# Mutating a minibinder against a Nevskia DUF2147 protein

The target is a DUF2147 domain-containing protein from Nevskia.

Target sequence: MKRGLSLQLGGLALAIAMIPAAMADARIWPEDAIVGRWLIASRDAVIDIHPARDGGGEYHGSIAWLLDKTYKAEDGPERAGKPLLDDRNPDPTLRSRPLIGLPMLTGLKFDGRDHWRDGRVYSSNDGRTYTVQVSLADTEHLKLRGYFGIPLLGLTSVWTRVQTLPNP

Starting binder: LEEYKKFVRKVSRGEITDEEAKEDTARLKAENEELLKKGGSELEIAVAKTILIQLEAYEINVKRKRPFPFFMSFDD

All structures and binding effects described here come from computational prediction, not laboratory measurement.

## Glu56Asp

Problem: Does Glu56Asp, shortening an acid in binder helix 3, help?

Solution: It is computed to be neutral. Either acid forms a salt bridge with target Arg128, so length seems unimportant. The starting binder remains the working design.

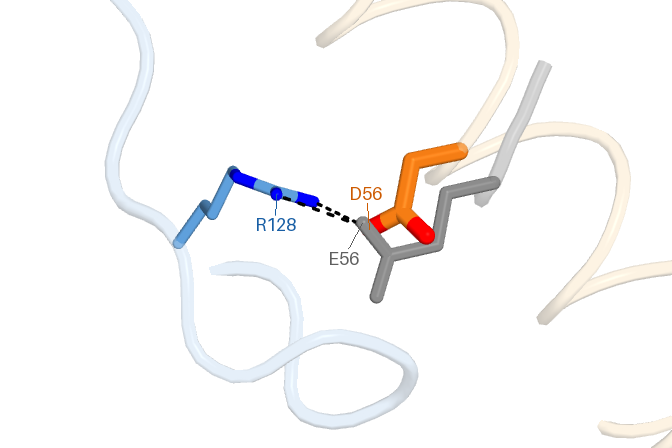
Glu56Asp beside target Arg128, with the old side chain gray, the new orange and the target blue. Dashes in these pictures mark polar contacts in a single prediction; the description keeps to bonds found in a majority of the models.

## Phe74Val

Problem: What does Phe74Val do in the binder's C-terminal loop?

Solution: The mutation is computed to be unfavorable and is dropped. Phenylalanine rests against target Leu153 and Leu155, whereas the smaller valine only grazes Thr156 and Val158.

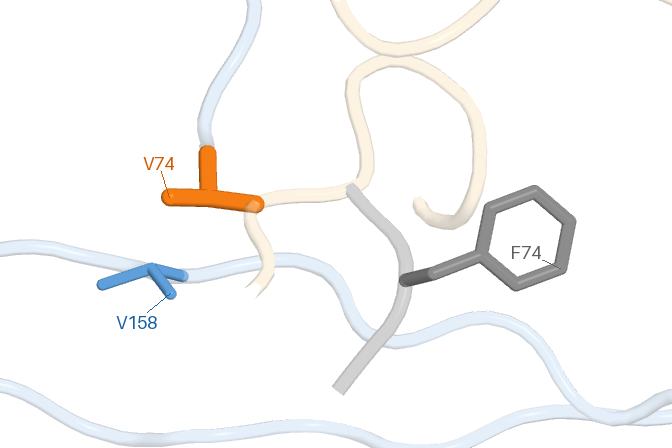
Phe74Val near target Val158, with the old binder overlaid on the new pose.

## Phe74Asp

Problem: How does an acid, Phe74Asp, fare there?

Solution: This too is computed to be unfavorable. Aspartate finds no lasting partner. Both replacements lose the target leucines, suggesting a need for hydrophobic bulk, and Phe74 stays.

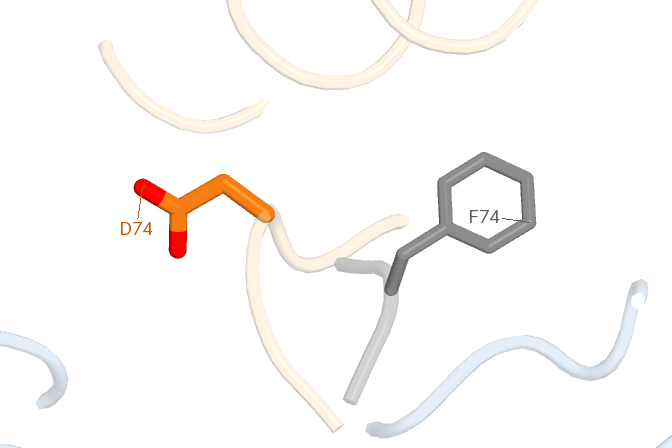
Phe74Asp, with the old binder overlaid on the new pose.

## Phe71Gln

Problem: Does the polar mutation Phe71Gln suit this loop?

Solution: Computed to be favorable, it enters the working design. Phenylalanine hardly reaches target Thr156 and Ser157. Glutamine lies against target Ala41 and Ser157 while its backbone hydrogen-bonds to that of Thr156, perhaps seating the loop better along this strand.

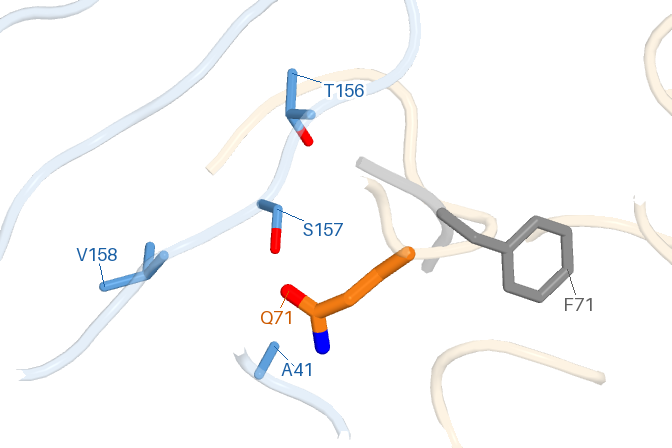
Phe71Gln with target Ala41, Thr156 and Ser157.

## Pro67Phe and Gln71Ala

Problem: What follows from pairing Pro67Phe with Gln71Ala in the loop?

Solution: The pair is computed to be unfavorable and is discarded. Binder Phe67 trades target Leu66 for Ile40, Ile47, Ile63 and Met104, while binder Ala71 loses target Ala41. Added hydrophobic contact apparently is not enough, though neither mutation can be blamed alone.

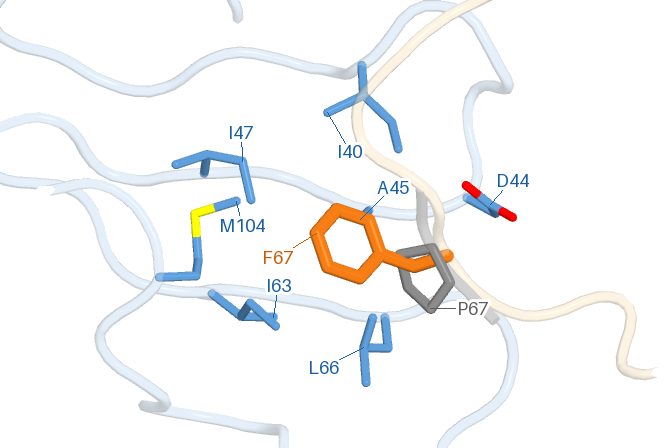
Pro67Phe among target Ile40, Ile47, Ile63 and Met104.

## Tyr4Phe

Problem: Does removing a hydroxyl in helix 1, Tyr4Phe, matter?

Solution: The removal is computed to be unfavorable, so Tyr4 stays. Tyrosine leans on target Leu153, but phenylalanine holds no stable contact. The hydroxyl may help position the ring.

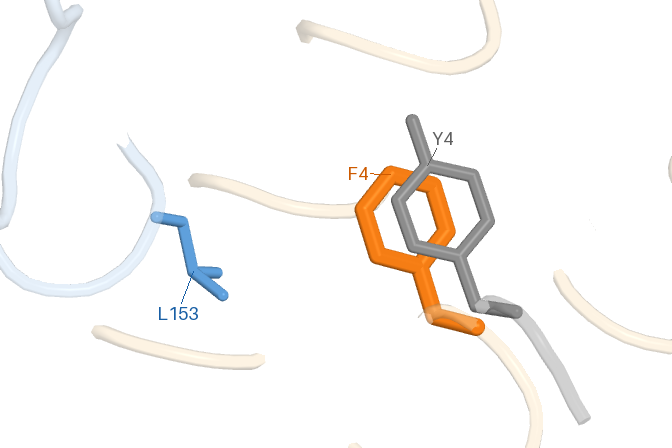
Tyr4Phe beside target Leu153.

## Thr50Tyr

Problem: What happens when Thr50Tyr adds a ring to helix 3?

Solution: This variant is computed to be strongly unfavorable and is dropped. Threonine sits against target Leu153, and with tyrosine the binder cannot be placed reliably. The ring may simply lack room.

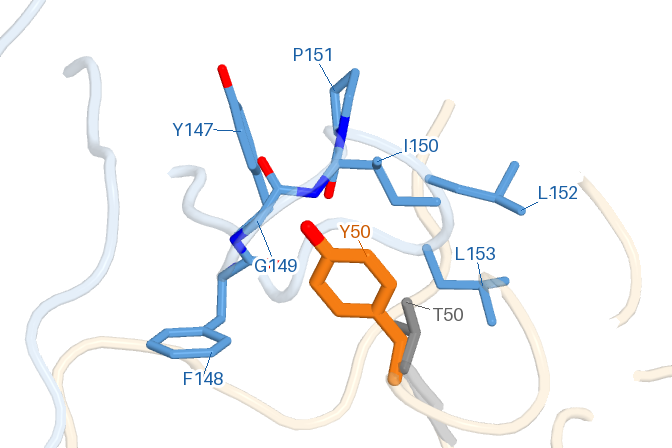
Thr50Tyr overlaid on the earlier pose, near target Phe148, Ile150 and Leu153.

## Phe68His and Phe70Met

Problem: How does the loop respond to Phe68His with Phe70Met?

Solution: Together they are computed to be unfavorable and are set aside. Binder His68 hydrogen-bonds to target Ser123 and Asp126 but leaves Asn125 and Leu155. Binder Met70 loses target Val121, Val132 and Leu155. The new polar bonds may not repay the lost packing.

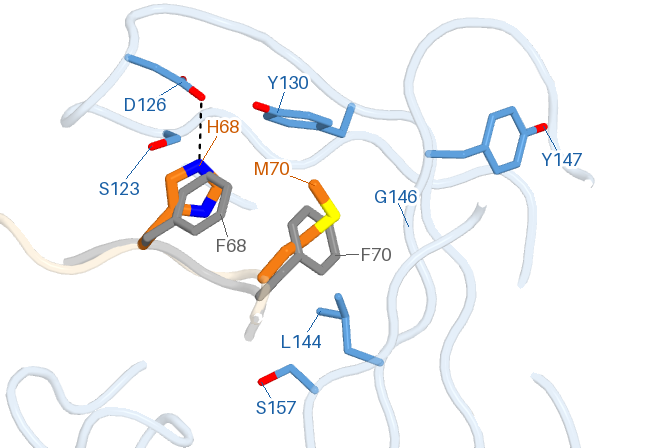
Phe68His and Phe70Met with target Ser123, Asp126 and Tyr130.

## Phe68Trp

Problem: What about a larger ring, Phe68Trp?

Solution: Tryptophan is computed to be favorable and is kept. It retains target Asn125 and Leu155 but loses Ser123 and Tyr130, so its own contacts do not explain the gain. The loop may settle differently, since binder Phe70 now meets target Leu144 and binder Gln71 hydrogen-bonds to target Ser157.

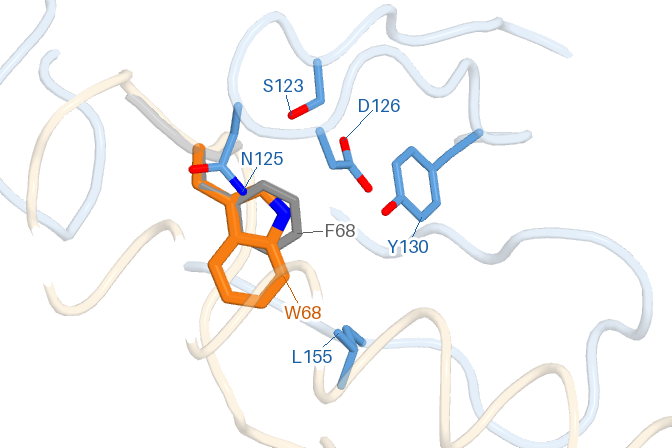
Phe68Trp with target Ser123, Asn125, Tyr130 and Leu155.

## Phe70Met

Problem: With Trp68 in place, how does Phe70Met fare?

Solution: Here it is computed to be favorable and joins the working design. Methionine loses target Val121 but keeps Tyr130, Leu144, Gly146 and Leu155, while binder Asn61 regains a hydrogen bond to target Asn125. A flexible chain may fit better here, depending on the binder's residue 68.

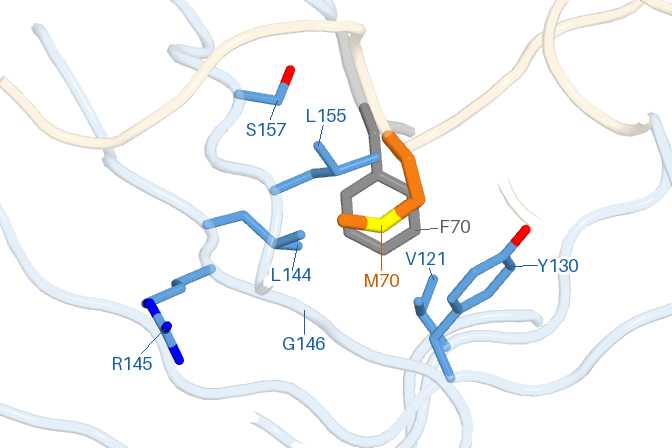
Phe70Met among target Tyr130, Leu144, Gly146 and Leu155.

## Gln71Gly

Problem: What does removing a loop side chain, Gln71Gly, do?

Solution: The effect is computed to be strongly unfavorable, and Gln71 stays. Glycine gives up the hydrogen bond and packing with target Ser157, merely brushing the strand. It may also loosen the loop.

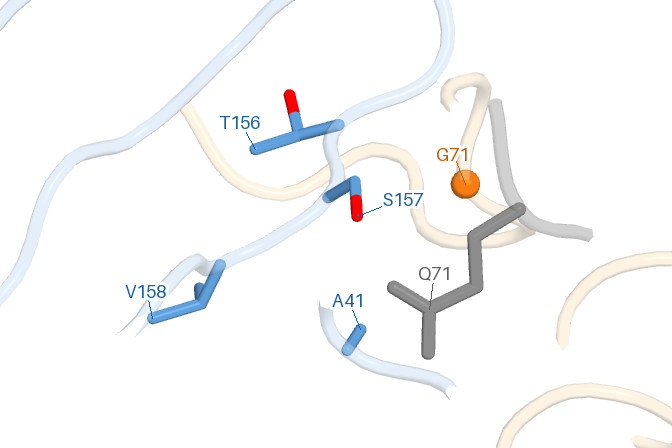
Gln71Gly beside target Thr156 and Ser157.

## Ile60Thr

Problem: Does Ile60Thr, adding polarity to helix 3, help?

Solution: It is computed to be neutral and is not adopted. Isoleucine contacts target Asn125 and Asp126, while threonine only skims Arg88 and Asn125. Packing on this polar patch seems to contribute little.

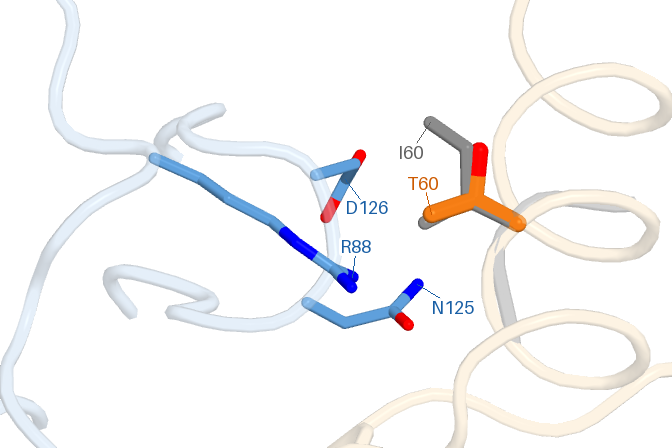
Ile60Thr near target Arg88, Asn125 and Asp126.

## Pro67Glu

Problem: How does the loop take a charge, Pro67Glu?

Solution: Glutamate is computed to be strongly unfavorable, so Pro67 remains. Proline nestles against target Ala45 and Leu66, whereas the variant has no dependable placement. Charge probably suits this nonpolar spot poorly, and proline's rigidity may matter too.

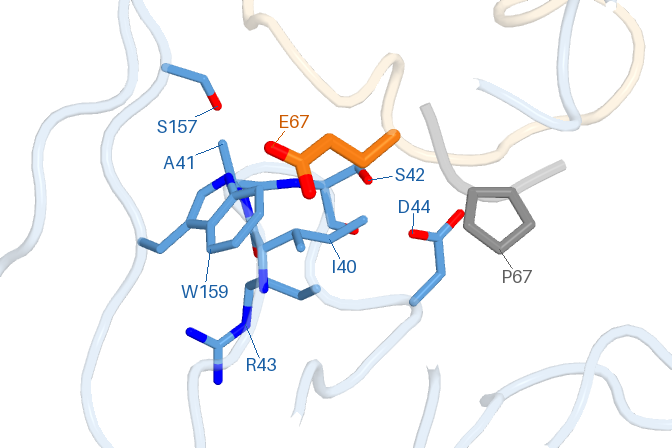
Pro67Glu overlaid on the earlier pose, near target Ile40, Asp44 and Trp159.

## Leu1Met and Glu56Asp

Problem: What if Leu1Met, at the N-terminus, accompanies Glu56Asp?

Solution: The combination is computed to be favorable, and both carry forward. Methionine keeps leucine's contact with target Leu153 and adds Leu152, while aspartate preserves the bridge to target Arg128. Glu56Asp was neutral earlier, which points to methionine, though Leu1Met is not tested alone.

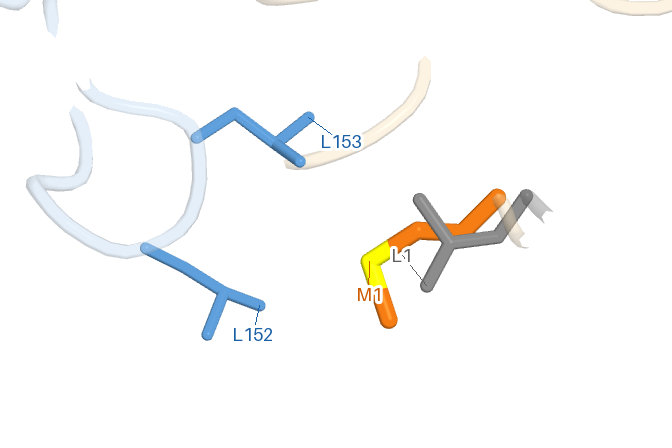
Leu1Met with target Leu152 and Leu153.

## Ala57Asn

Problem: Does Ala57Asn, adding an amide, suit helix 3?

Solution: It is computed to be strongly unfavorable and is discarded. Alanine touches target Asp126 and makes a backbone hydrogen bond with Asn125. Asparagine bonds to target Tyr130 instead, and binder Ile60 and Asn61 lose contacts with target Asn125, suggesting that bulk displaces the helix.

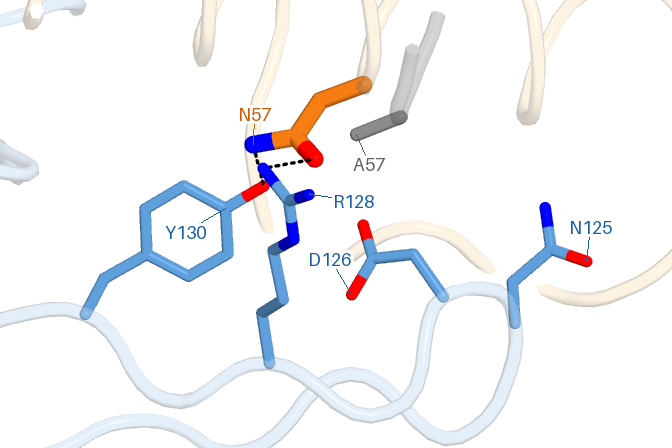
Ala57Asn with target Asn125, Asp126 and Tyr130.

## Asn61Tyr and Gln71Thr

Problem: How do Asn61Tyr in helix 3 and Gln71Thr in the loop combine?

Solution: This variant is computed to be strongly unfavorable, and neither is kept. Tyrosine preserves the backbone hydrogen bond with target Asn125, while threonine exchanges target Ser157 for Ala41. That loss echoes Gln71Gly, but either mutation could be responsible.

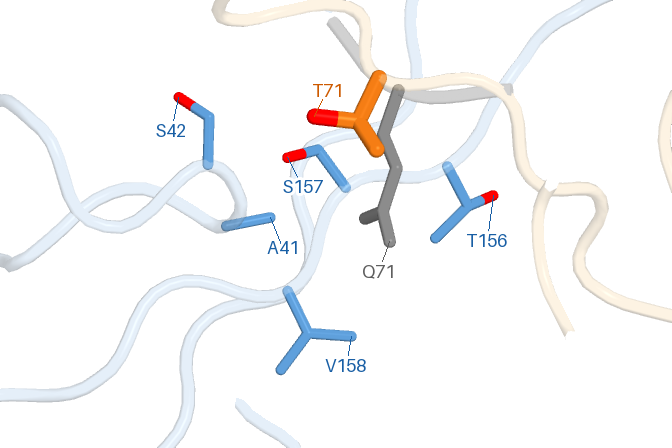
Gln71Thr near target Ala41 and Ser157.

## Gln54Met and Pro67Phe

Problem: What comes of Gln54Met in helix 3 with Pro67Phe in the loop?

Solution: Computed to be unfavorable, the pair is dropped. Methionine meets target Tyr130 but forfeits glutamine's contact with Leu155 and hydrogen bond to the Leu153 backbone. Phenylalanine swaps target Asp44 for Ile40 and Ile63. The lost bond may matter, although the effects cannot be separated.

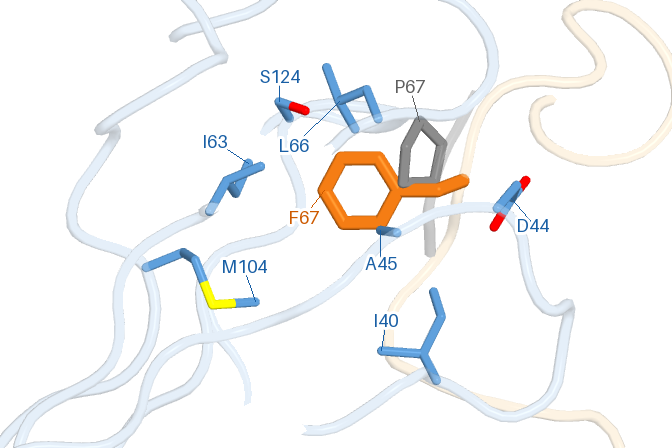
Pro67Phe among target Ile40, Ala45, Ile63 and Leu66.

## Arg66Glu and Met70Ser

Problem: What do Arg66Glu and Met70Ser do in the loop?

Solution: They are computed to be strongly unfavorable, leaving the working design unchanged. Arginine forms a salt bridge with target Asp75, and methionine covers target Tyr130, Gly146 and Leu155. The variant yields no trustworthy complex, plausibly through charge repulsion, lost hydrophobic packing or both.

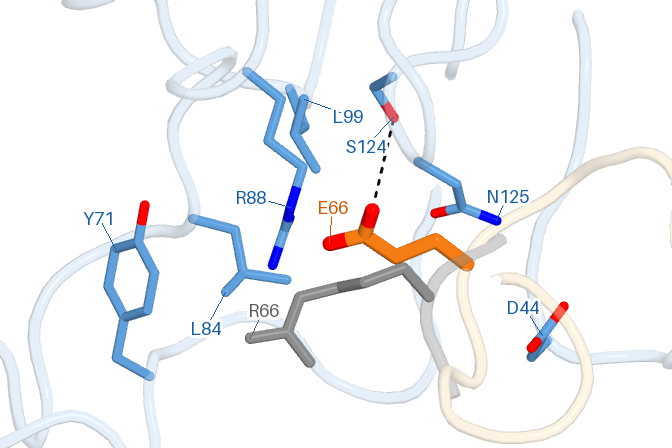
Arg66Glu near target Asp44, Leu84 and Arg88.

## What this target wants

The best design carries Leu1Met, Glu56Asp, Phe68Trp, Phe70Met and Phe71Gln, and is computed to be far more favorable than the start.

Final binder: MEEYKKFVRKVSRGEITDEEAKEDTARLKAENEELLKKGGSELEIAVAKTILIQLDAYEINVKRKRPWPMQMSFDD

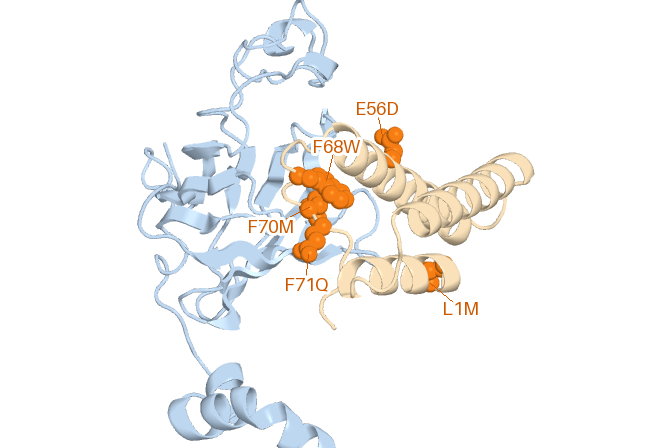
The final complex, with the target pale blue, the binder pale orange and mutated side chains as orange spheres.

The predictions favor covering target Leu152, Leu153 and Leu155 with binder Met1, Tyr4 and Phe74. Along binder helix 3, they favor small residues at 50 and 57, accept either acid at 56 opposite target Arg128, and tolerate threonine at 60. Binder Gln54 supplies a hydrogen bond to the target backbone.

In the binder's loop, they favor Pro67, a large aromatic at 68, flexible hydrophobic methionine at 70, and glutamine at 71 to reach target Ser157. Binder Arg66 complements target Asp75, though its contribution is not isolated.

The predictions argue against bulk at binder positions 50 and 57, acids at 67 and 74, shrinking residues 71 or 74, and removing the Tyr4 hydroxyl.